The target is G-protein-signaling modulator 2-like from the coral Acropora, or possibly one domain of it.

Target sequence: MDDQVVKGRDFGSPRFDFHSVGELQILPELLEKHLNISIEKGNRAEEGNIYRCFGNIYFAKGAFRKAIEHHEKHLKIAKEIGDRPGEGGAYGNLGIAYDSLCDFQKAMECHEKHLKIAKEIQDRAGEGRAYANLGNAYYCLGDFRKAMEYHERDLKIAKEIGDRNGEGRSYANIGNAYYSLGDLQKAIGNHEKHLKIPGSIMKEI

The site is mostly helical. It includes a loop around target Phe16, a nonpolar stretch from Phe18 to Leu31, and nearby Lys33, His34 and Ile37. We begin with a 79-residue helical minibinder.

Starting design: SDRDRFFTLANLTVGVPFDVIDVYGLPEEPLEQAEELRRMVDISADEDDPENAYTSEELVAKLEEVLEAVEEAFDEATA

Predicted complex (target, then binder):
Amino acid sequence: MDDQVVKGRDFGSPRFDFHSVGELQILPELLEKHLNISIEKGNRAEEGNIYRCFGNIYFAKGAFRKAIEHHEKHLKIAKEIGDRPGEGGAYGNLGIAYDSLCDFQKAMECHEKHLKIAKEIQDRAGEGRAYANLGNAYYCLGDFRKAMEYHERDLKIAKEIGDRNGEGRSYANIGNAYYSLGDLQKAIGNHEKHLKIPGSIMKEI
Amino acid sequence: SDRDRFFTLANLTVGVPFDVIDVYGLPEEPLEQAEELRRMVDISADEDDPENAYTSEELVAKLEEVLEAVEEAFDEATA
């Protein structure tokens, strides 16, 4: 049953209908102009960033293979110019796109490379995201214990950096893993912790 | 998943206008509008204050307004 918005309680996660955003032509038109100038001026860093933006647009439209094409262009440039944060981000975006194609082997390879780079550059938020994505991939493969291990690592980092949304997300994911393992008491306990975190995006789970 | 797509679109709405403004040194008005969009998105993502959330239509309308202001300034700066 669709969750009808309760009067005065929009749940804070109305599942934004970004369909209308996907119909805006001005965004890709602006990016095309920006890309052309970046190429003409030899601004490789900005060219890579624009490929990342196109990858994100294609991903949002569900065109996952086109998203991969553009994120690979971003990755190539990030490596060329020594942009390690960009390289980590590109691997993260590639991993998410492969997850959406259900190519979990390639997704995990990308997420592991993201994780390595996040640790190298001390990007704790990125490290947490990489653990969450690895946990999700293992969950989809049915390895619920590994999924839980990775989500617990994400939870630890979310608490460390004060990421309340990430903390809520981690509790929900850990609860899902326990549910799939048949431990309903721990599943309920973790989902209850998720519901008690102010500012979490609990309703989207 | 829809969650991943939501965060991807949120990053697009916040990041692209600011990047273009910065790279081309665009005037203060597009920047002020982009900052207003950022605040509207942040408010709407806060599940603790759902009464303050903007609708999807409001966010999209503001995004279009910001992109139009940025594109206009961009076209003048690069003409």

All structures and binding effects here are computed, and none has been measured. Mutations are always in the binder, and each mutant is compared with the current lead, initially the starting design.

## Mutant 1: positions 63 and 74

Tryptophan goes in place of Leu63, which rests on target Val21 and Leu24, and tyrosine in place of Phe74, which covers target Leu30, Lys33, His34 and Ile37. Predicted affinity is far lower. No reliable binding arrangement emerges. Both side chains grow, so crowding is plausible.

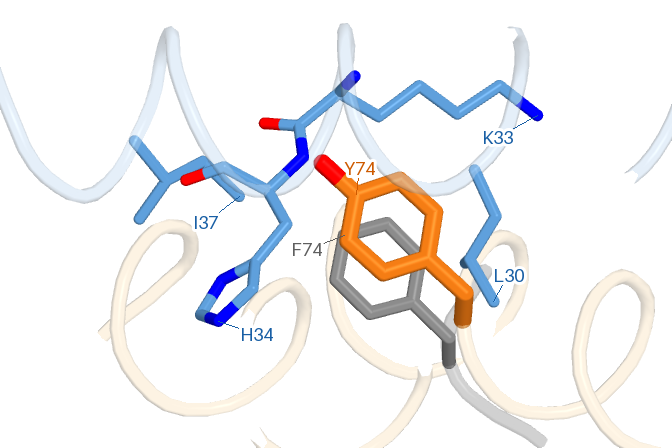
Tyrosine in place of Phe74, overlaid on the earlier pose near target Leu30, Lys33, His34 and Ile37 (old side chain gray, new orange, target blue). Dashes in these pictures mark polar contacts in a single prediction; the description keeps to bonds found in a majority of the models.

## Mutant 2: positions 1 and 9

This mutant has threonine in place of both Ser1, which grazes target Ser100, and Leu9, which contacts target Phe18 and Ala60. It is a much poorer predicted binder, with no trustworthy placement. A short, polar threonine may fill leucine's nonpolar niche badly.

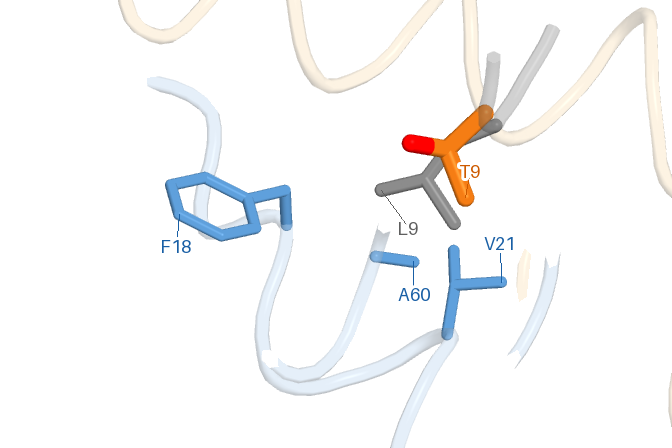
Threonine in place of Leu9, with target Phe18, Val21 and Ala60.

## Mutant 3: positions 3 and 70

Next comes tyrosine in place of Arg3, which lies against target Arg169 and Ile201, and isoleucine in place of Val70, which brushes target Leu30. The pair is predicted to weaken binding greatly. The model cannot place it confidently, and the old contacts offer no explanation.

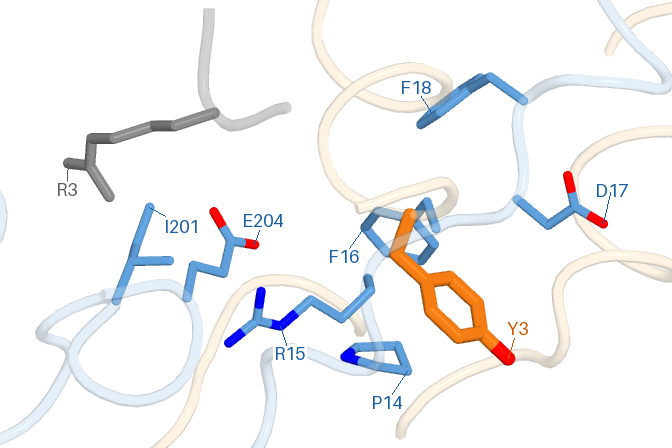
Tyrosine in place of Arg3, overlaid on the earlier pose near target Phe16, Phe18 and Ile201.

## Mutant 4: positions 19 and 71

Binder Asp19 hydrogen-bonds to target His34 and Asn49, while binder Glu71 lies on target Ile26 and Leu30 and forms a salt bridge with Lys33. With glutamate in place of Asp19 and glutamine in place of Glu71, the design is far inferior by the score. Its position is uncertain. Perhaps the longer glutamate misplaces the hydrogen-bonding carboxylate.

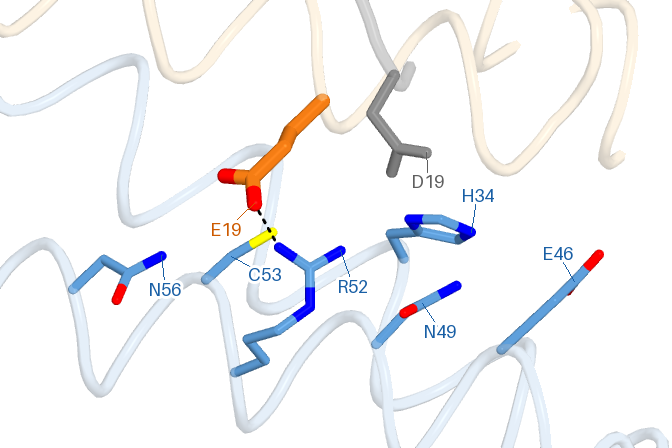
Glutamate in place of Asp19, with target His34, Glu46 and Asn49.

## Mutant 5: positions 51 and 71

Here we have proline in place of Glu51, which skims target Gly8, and leucine in place of Glu71, which pairs with target Lys33 but sits near like-charged Glu29. These are predicted to strengthen binding, and this becomes the current lead. The binder shifts, Pro51 makes no lasting contact, and Leu71 meets target Ile26, Glu29 and Leu30. Added nonpolar packing and less repulsion may outweigh the lost salt bridge, though proline could also help by stiffening its loop.

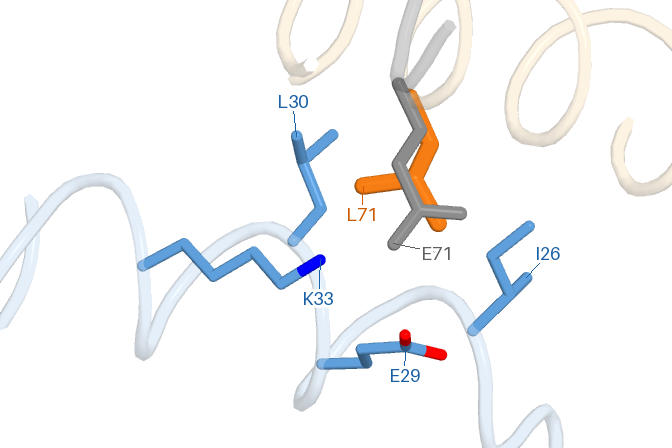
Leucine in place of Glu71, with target Ile26, Glu29, Leu30 and Lys33.

## Mutant 6: positions 53 and 56

Glycine goes in place of Ala53, marginally touching target Arg15, and alanine in place of Ser56, which hydrogen-bonds to the backbone of target Arg15 and Asp17. Predicted affinity is lower. In a shifted pose, Ala56 retains contact with target Phe16 but loses those bonds. The missing hydroxyl or a floppier glycine loop could be responsible.

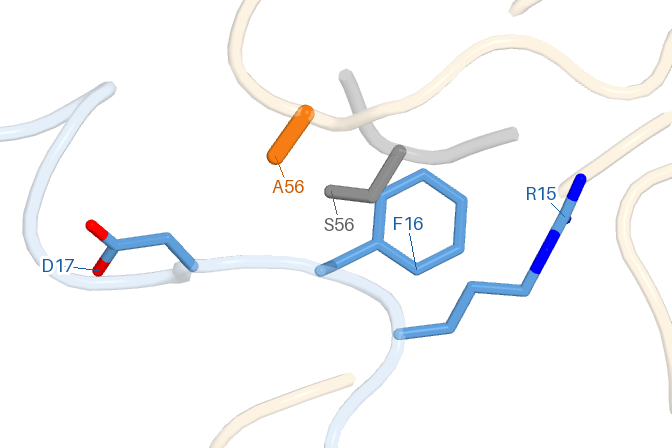
Alanine in place of Ser56, with target Arg15, Phe16 and Asp17.

## Mutant 7: positions 55 and 63

Consider serine in place of Thr55, which has no stable target contact, and methionine in place of Leu63, on target Val21 and Leu24. The result is a better predicted binder and the new lead. Met63 keeps both partners, Ser55 grazes target Phe16, and the pose moves, bringing binder Asp2 onto target Phe18. Flexible methionine may fit this patch more easily, but neither mutation is tested alone.

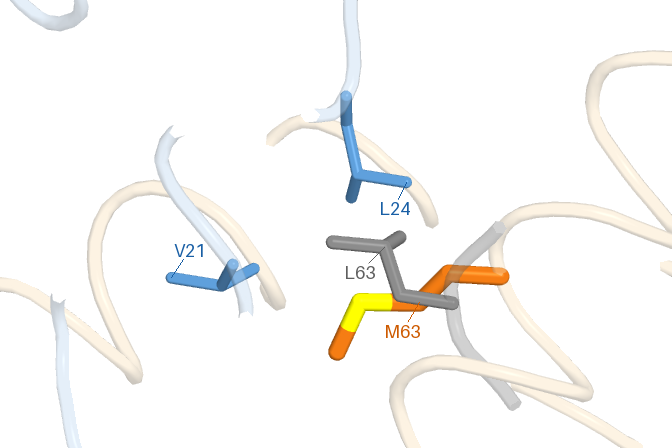
Methionine in place of Leu63, with target Val21 and Leu24.

## Mutant 8: positions 47 and 74

We try arginine in place of Glu47, lightly touching the target around Gly199, and leucine in place of Phe74, which spans target Leu30 to Ile37. Predicted affinity is about the same, so the lead stands. Arg47 finds no regular partner, and Leu74 keeps only target Lys33. The ring seems dispensable here.

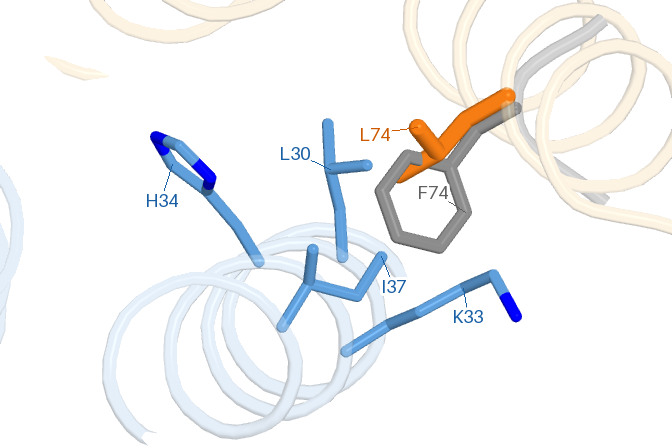
Leucine in place of Phe74, with target Leu30, Lys33, His34 and Ile37.

## Mutant 9: positions 17 and 33

This mutant carries alanine in place of Pro17 and methionine in place of Gln33, two binder residues without persistent target contacts. It is superior by the score and becomes the lead. Neither new residue engages the target steadily, though binder Leu12 now reaches target Ile57. Proline disrupts helical hydrogen bonding, so its removal may stabilize the first helix; the methionine could contribute too.

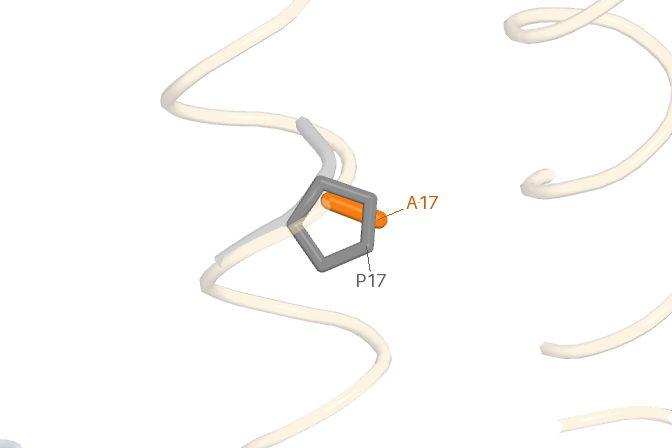
Alanine in place of Pro17, with no target residue near enough to draw.

## Mutant 10: positions 3 and 19

Valine goes in place of Arg3, now lying on target Phe16 with a backbone hydrogen bond, and tyrosine in place of Asp19, bonded to target His34. Predicted affinity falls sharply. Val3 contacts target Pro14 instead, and Tyr19 hydrogen-bonds to target Glu46 while only packing on His34. Binder Val20 and Val23 lose His34, suggesting that the bulky ring displaces them.

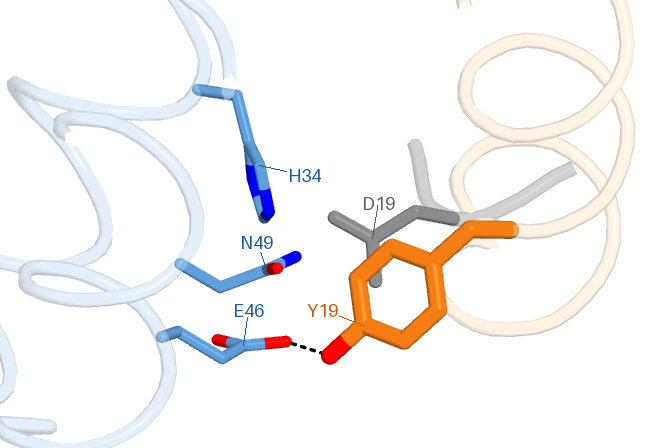
Tyrosine in place of Asp19, with target His34, Glu46 and Asn49.

## Mutant 11: positions 47 and 67

The mutations are isoleucine in place of Glu47, near target Gly199 and Lys203, and glutamate in place of Leu67, which sits on target Leu24, Ile26 and Leu27. They are predicted to weaken binding. The pose shifts, Ile47 reaches target Ile201, and Glu67 keeps only Ile26. A charge on this hydrophobic patch is the likely cost.

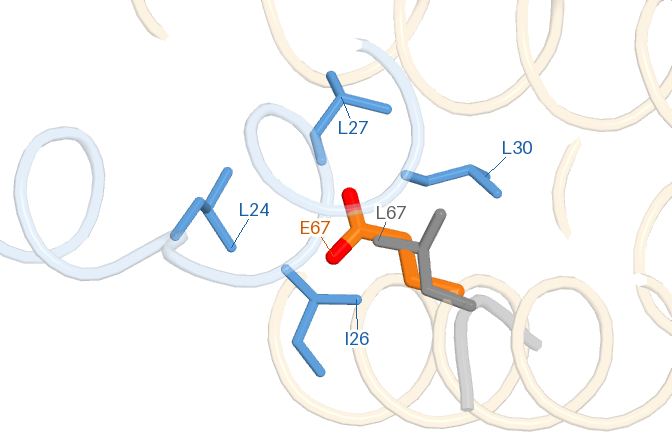
Glutamate in place of Leu67, with target Leu24, Ile26, Leu27 and Leu30.

## Mutant 12: positions 24 and 59

Binder Tyr24 hydrogen-bonds to target His34 and touches Ile37, while binder Leu59 leans on target Phe16. Arginine in place of Tyr24 and phenylalanine in place of Leu59 give a far poorer predicted binder. No dependable pose results. Losing the tyrosine's packing or crowding target Phe16 might explain it.

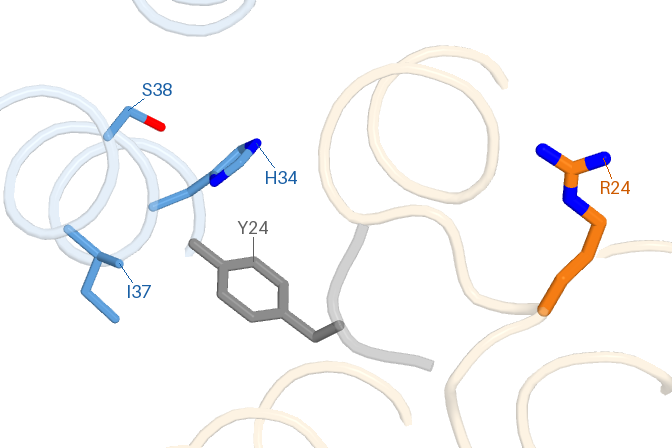
Arginine in place of Tyr24, overlaid on the earlier pose near target His34, Ile37 and Ser38.

## Mutant 13: positions 3 and 64

Tyrosine in place of Arg3, on target Phe16, returns with lysine in place of Glu64, on target Leu24. The design is about level by the score and is not kept. Both new side chains pack on the same partners, suggesting that charge matters little here. Mutant 3's loss may therefore reflect Ile70 or the earlier background.

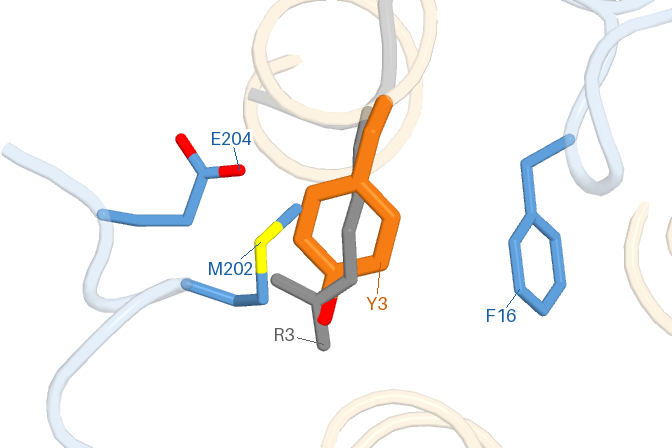
Tyrosine in place of Arg3, with target Phe16, Met202 and Glu204.

## Mutant 14: positions 16 and 44

Tyrosine goes in place of both Val16, nestled against target Leu27 and Leu31, and Ser44, beside target Phe16. Predicted affinity is much lower. Tyr44 retains its partner, while Tyr16 adds target Leu30, Cys53 and a hydrogen bond to His34. Binder Asp19 loses its own bond to His34, so the extra contacts may come at a neighbor's expense.

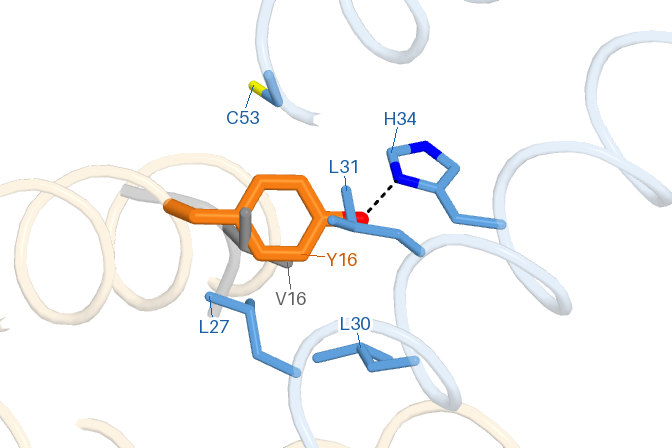
Tyrosine in place of Val16, with target Leu27, Leu30, Leu31, His34 and Cys53.

## Mutant 15: positions 9 and 56

Now take proline in place of Leu9, set among target Phe18, Val21, Ile57 and Ala60, and aspartate in place of Ser56, against target Phe16. This mutant is far inferior by the score. The binder moves; Asp56 stays on Phe16, but Pro9 loses Ile57 and Ala60. Proline probably distorts the helix and, like threonine, underfills the niche.

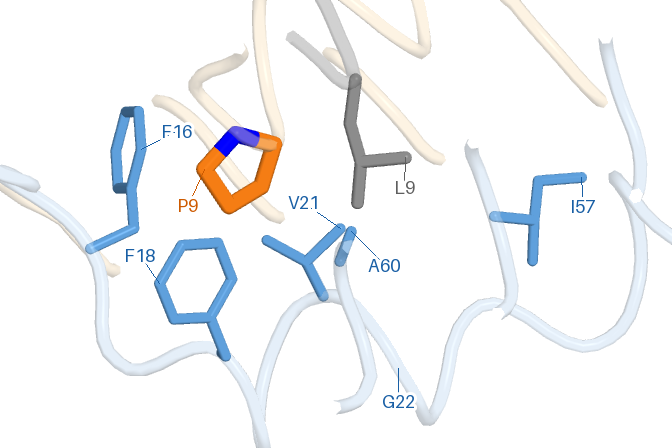
Proline in place of Leu9, with target Phe18, Val21, Ile57 and Ala60.

## Mutant 16: positions 47 and 74

Proline in place of Glu47, just reaching target Gly199 and Lys203, accompanies leucine in place of Phe74, on target Leu30, Lys33, His34 and Ile37. Predicted binding hardly changes, and the lead remains. Pro47 brushes Gly199, while Leu74 holds Lys33 and Ile37, which apparently suffices.

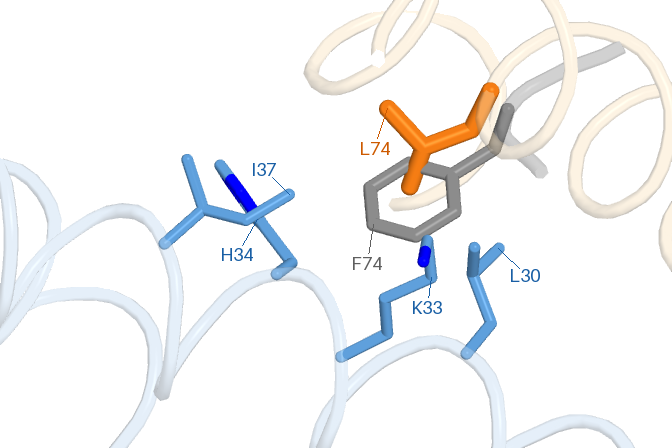
Leucine in place of Phe74, beside target Leu30, Lys33, His34 and Ile37.

## Mutant 17: positions 24 and 74

Leucine goes in place of Tyr24 and asparagine in place of Phe74, two rings that both contact target His34 and Ile37. The combination is predicted to weaken binding severely. In the altered pose, Leu24 touches target Leu30 and His34, and Asn74 hydrogen-bonds to His34. Neither reaches Ile37, and binder Asp19 loses its His34 bond. The new bond seems a poor trade for these losses.

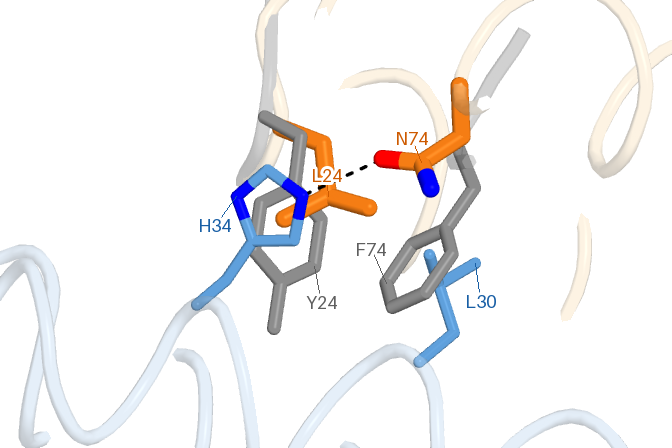
Asparagine in place of Phe74 and leucine in place of Tyr24, with target Leu30 and His34 and the old binder overlaid on the new pose.

## Mutant 18: positions 29 and 74

Lysine in place of Glu29, which has no consistent target partner, joins leucine in place of Phe74, on the target's Leu30 to Ile37 patch. This is an equally good predicted binder, or nearly so, and is not adopted. Lys29 stays unengaged, and Leu74 contacts target Lys33 and Ile37. Again, a smaller hydrophobic side chain appears adequate.

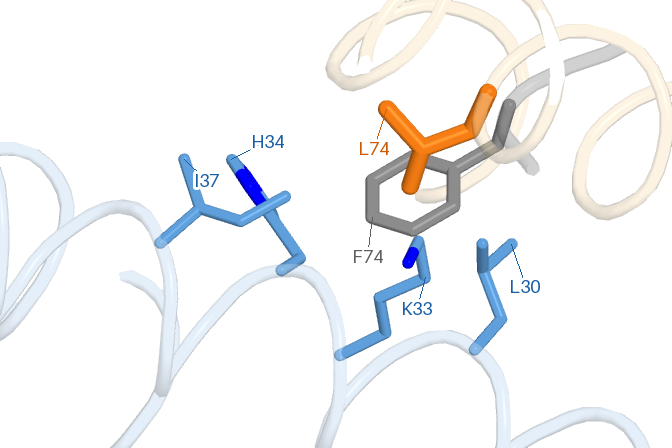
Leucine in place of Phe74, near target Leu30, Lys33, His34 and Ile37.

## The final design

Mutant 9 is best overall, a far better predicted binder than the start, with a confidently modelled interface. It carries Ala17, Met33, Pro51, Ser55, Met63 and Leu71.

Final sequence: SDRDRFFTLANLTVGVAFDVIDVYGLPEEPLEMAEELRRMVDISADEDDPPNAYSSEELVAKMEEVLEAVLEAFDEATA

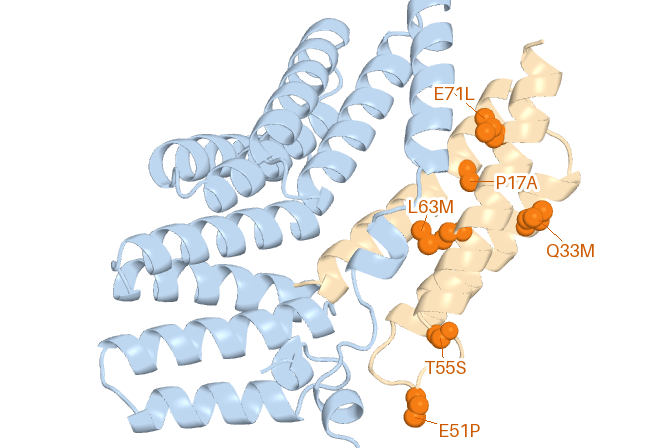
The final complex, with the target pale blue, the binder pale orange and side chains changed from the start as orange spheres.

The predictions favor a largely hydrophobic interface built from the binder's first and third helices, although paired mutations leave individual effects uncertain. Binder Leu9 suits the niche around target Phe18, and compact Val16 suits target Leu27 and Leu31. Binder Met63, Leu67 and Leu71 cover the nonpolar stretch from target Val21 to Leu30. Binder position 74 accepts phenylalanine or leucine.

At target His34, the predictions favor keeping short Asp19 and aromatic Tyr24 as hydrogen-bonding partners, and beside target Phe16, keeping Ser56. Binder positions 29, 47 and 64 look more tolerant. They argue against proline within the first helix, charge at position 67, polar groups at 9 or 74, and large rings at 16, 19 or 63, even where a ring adds contacts.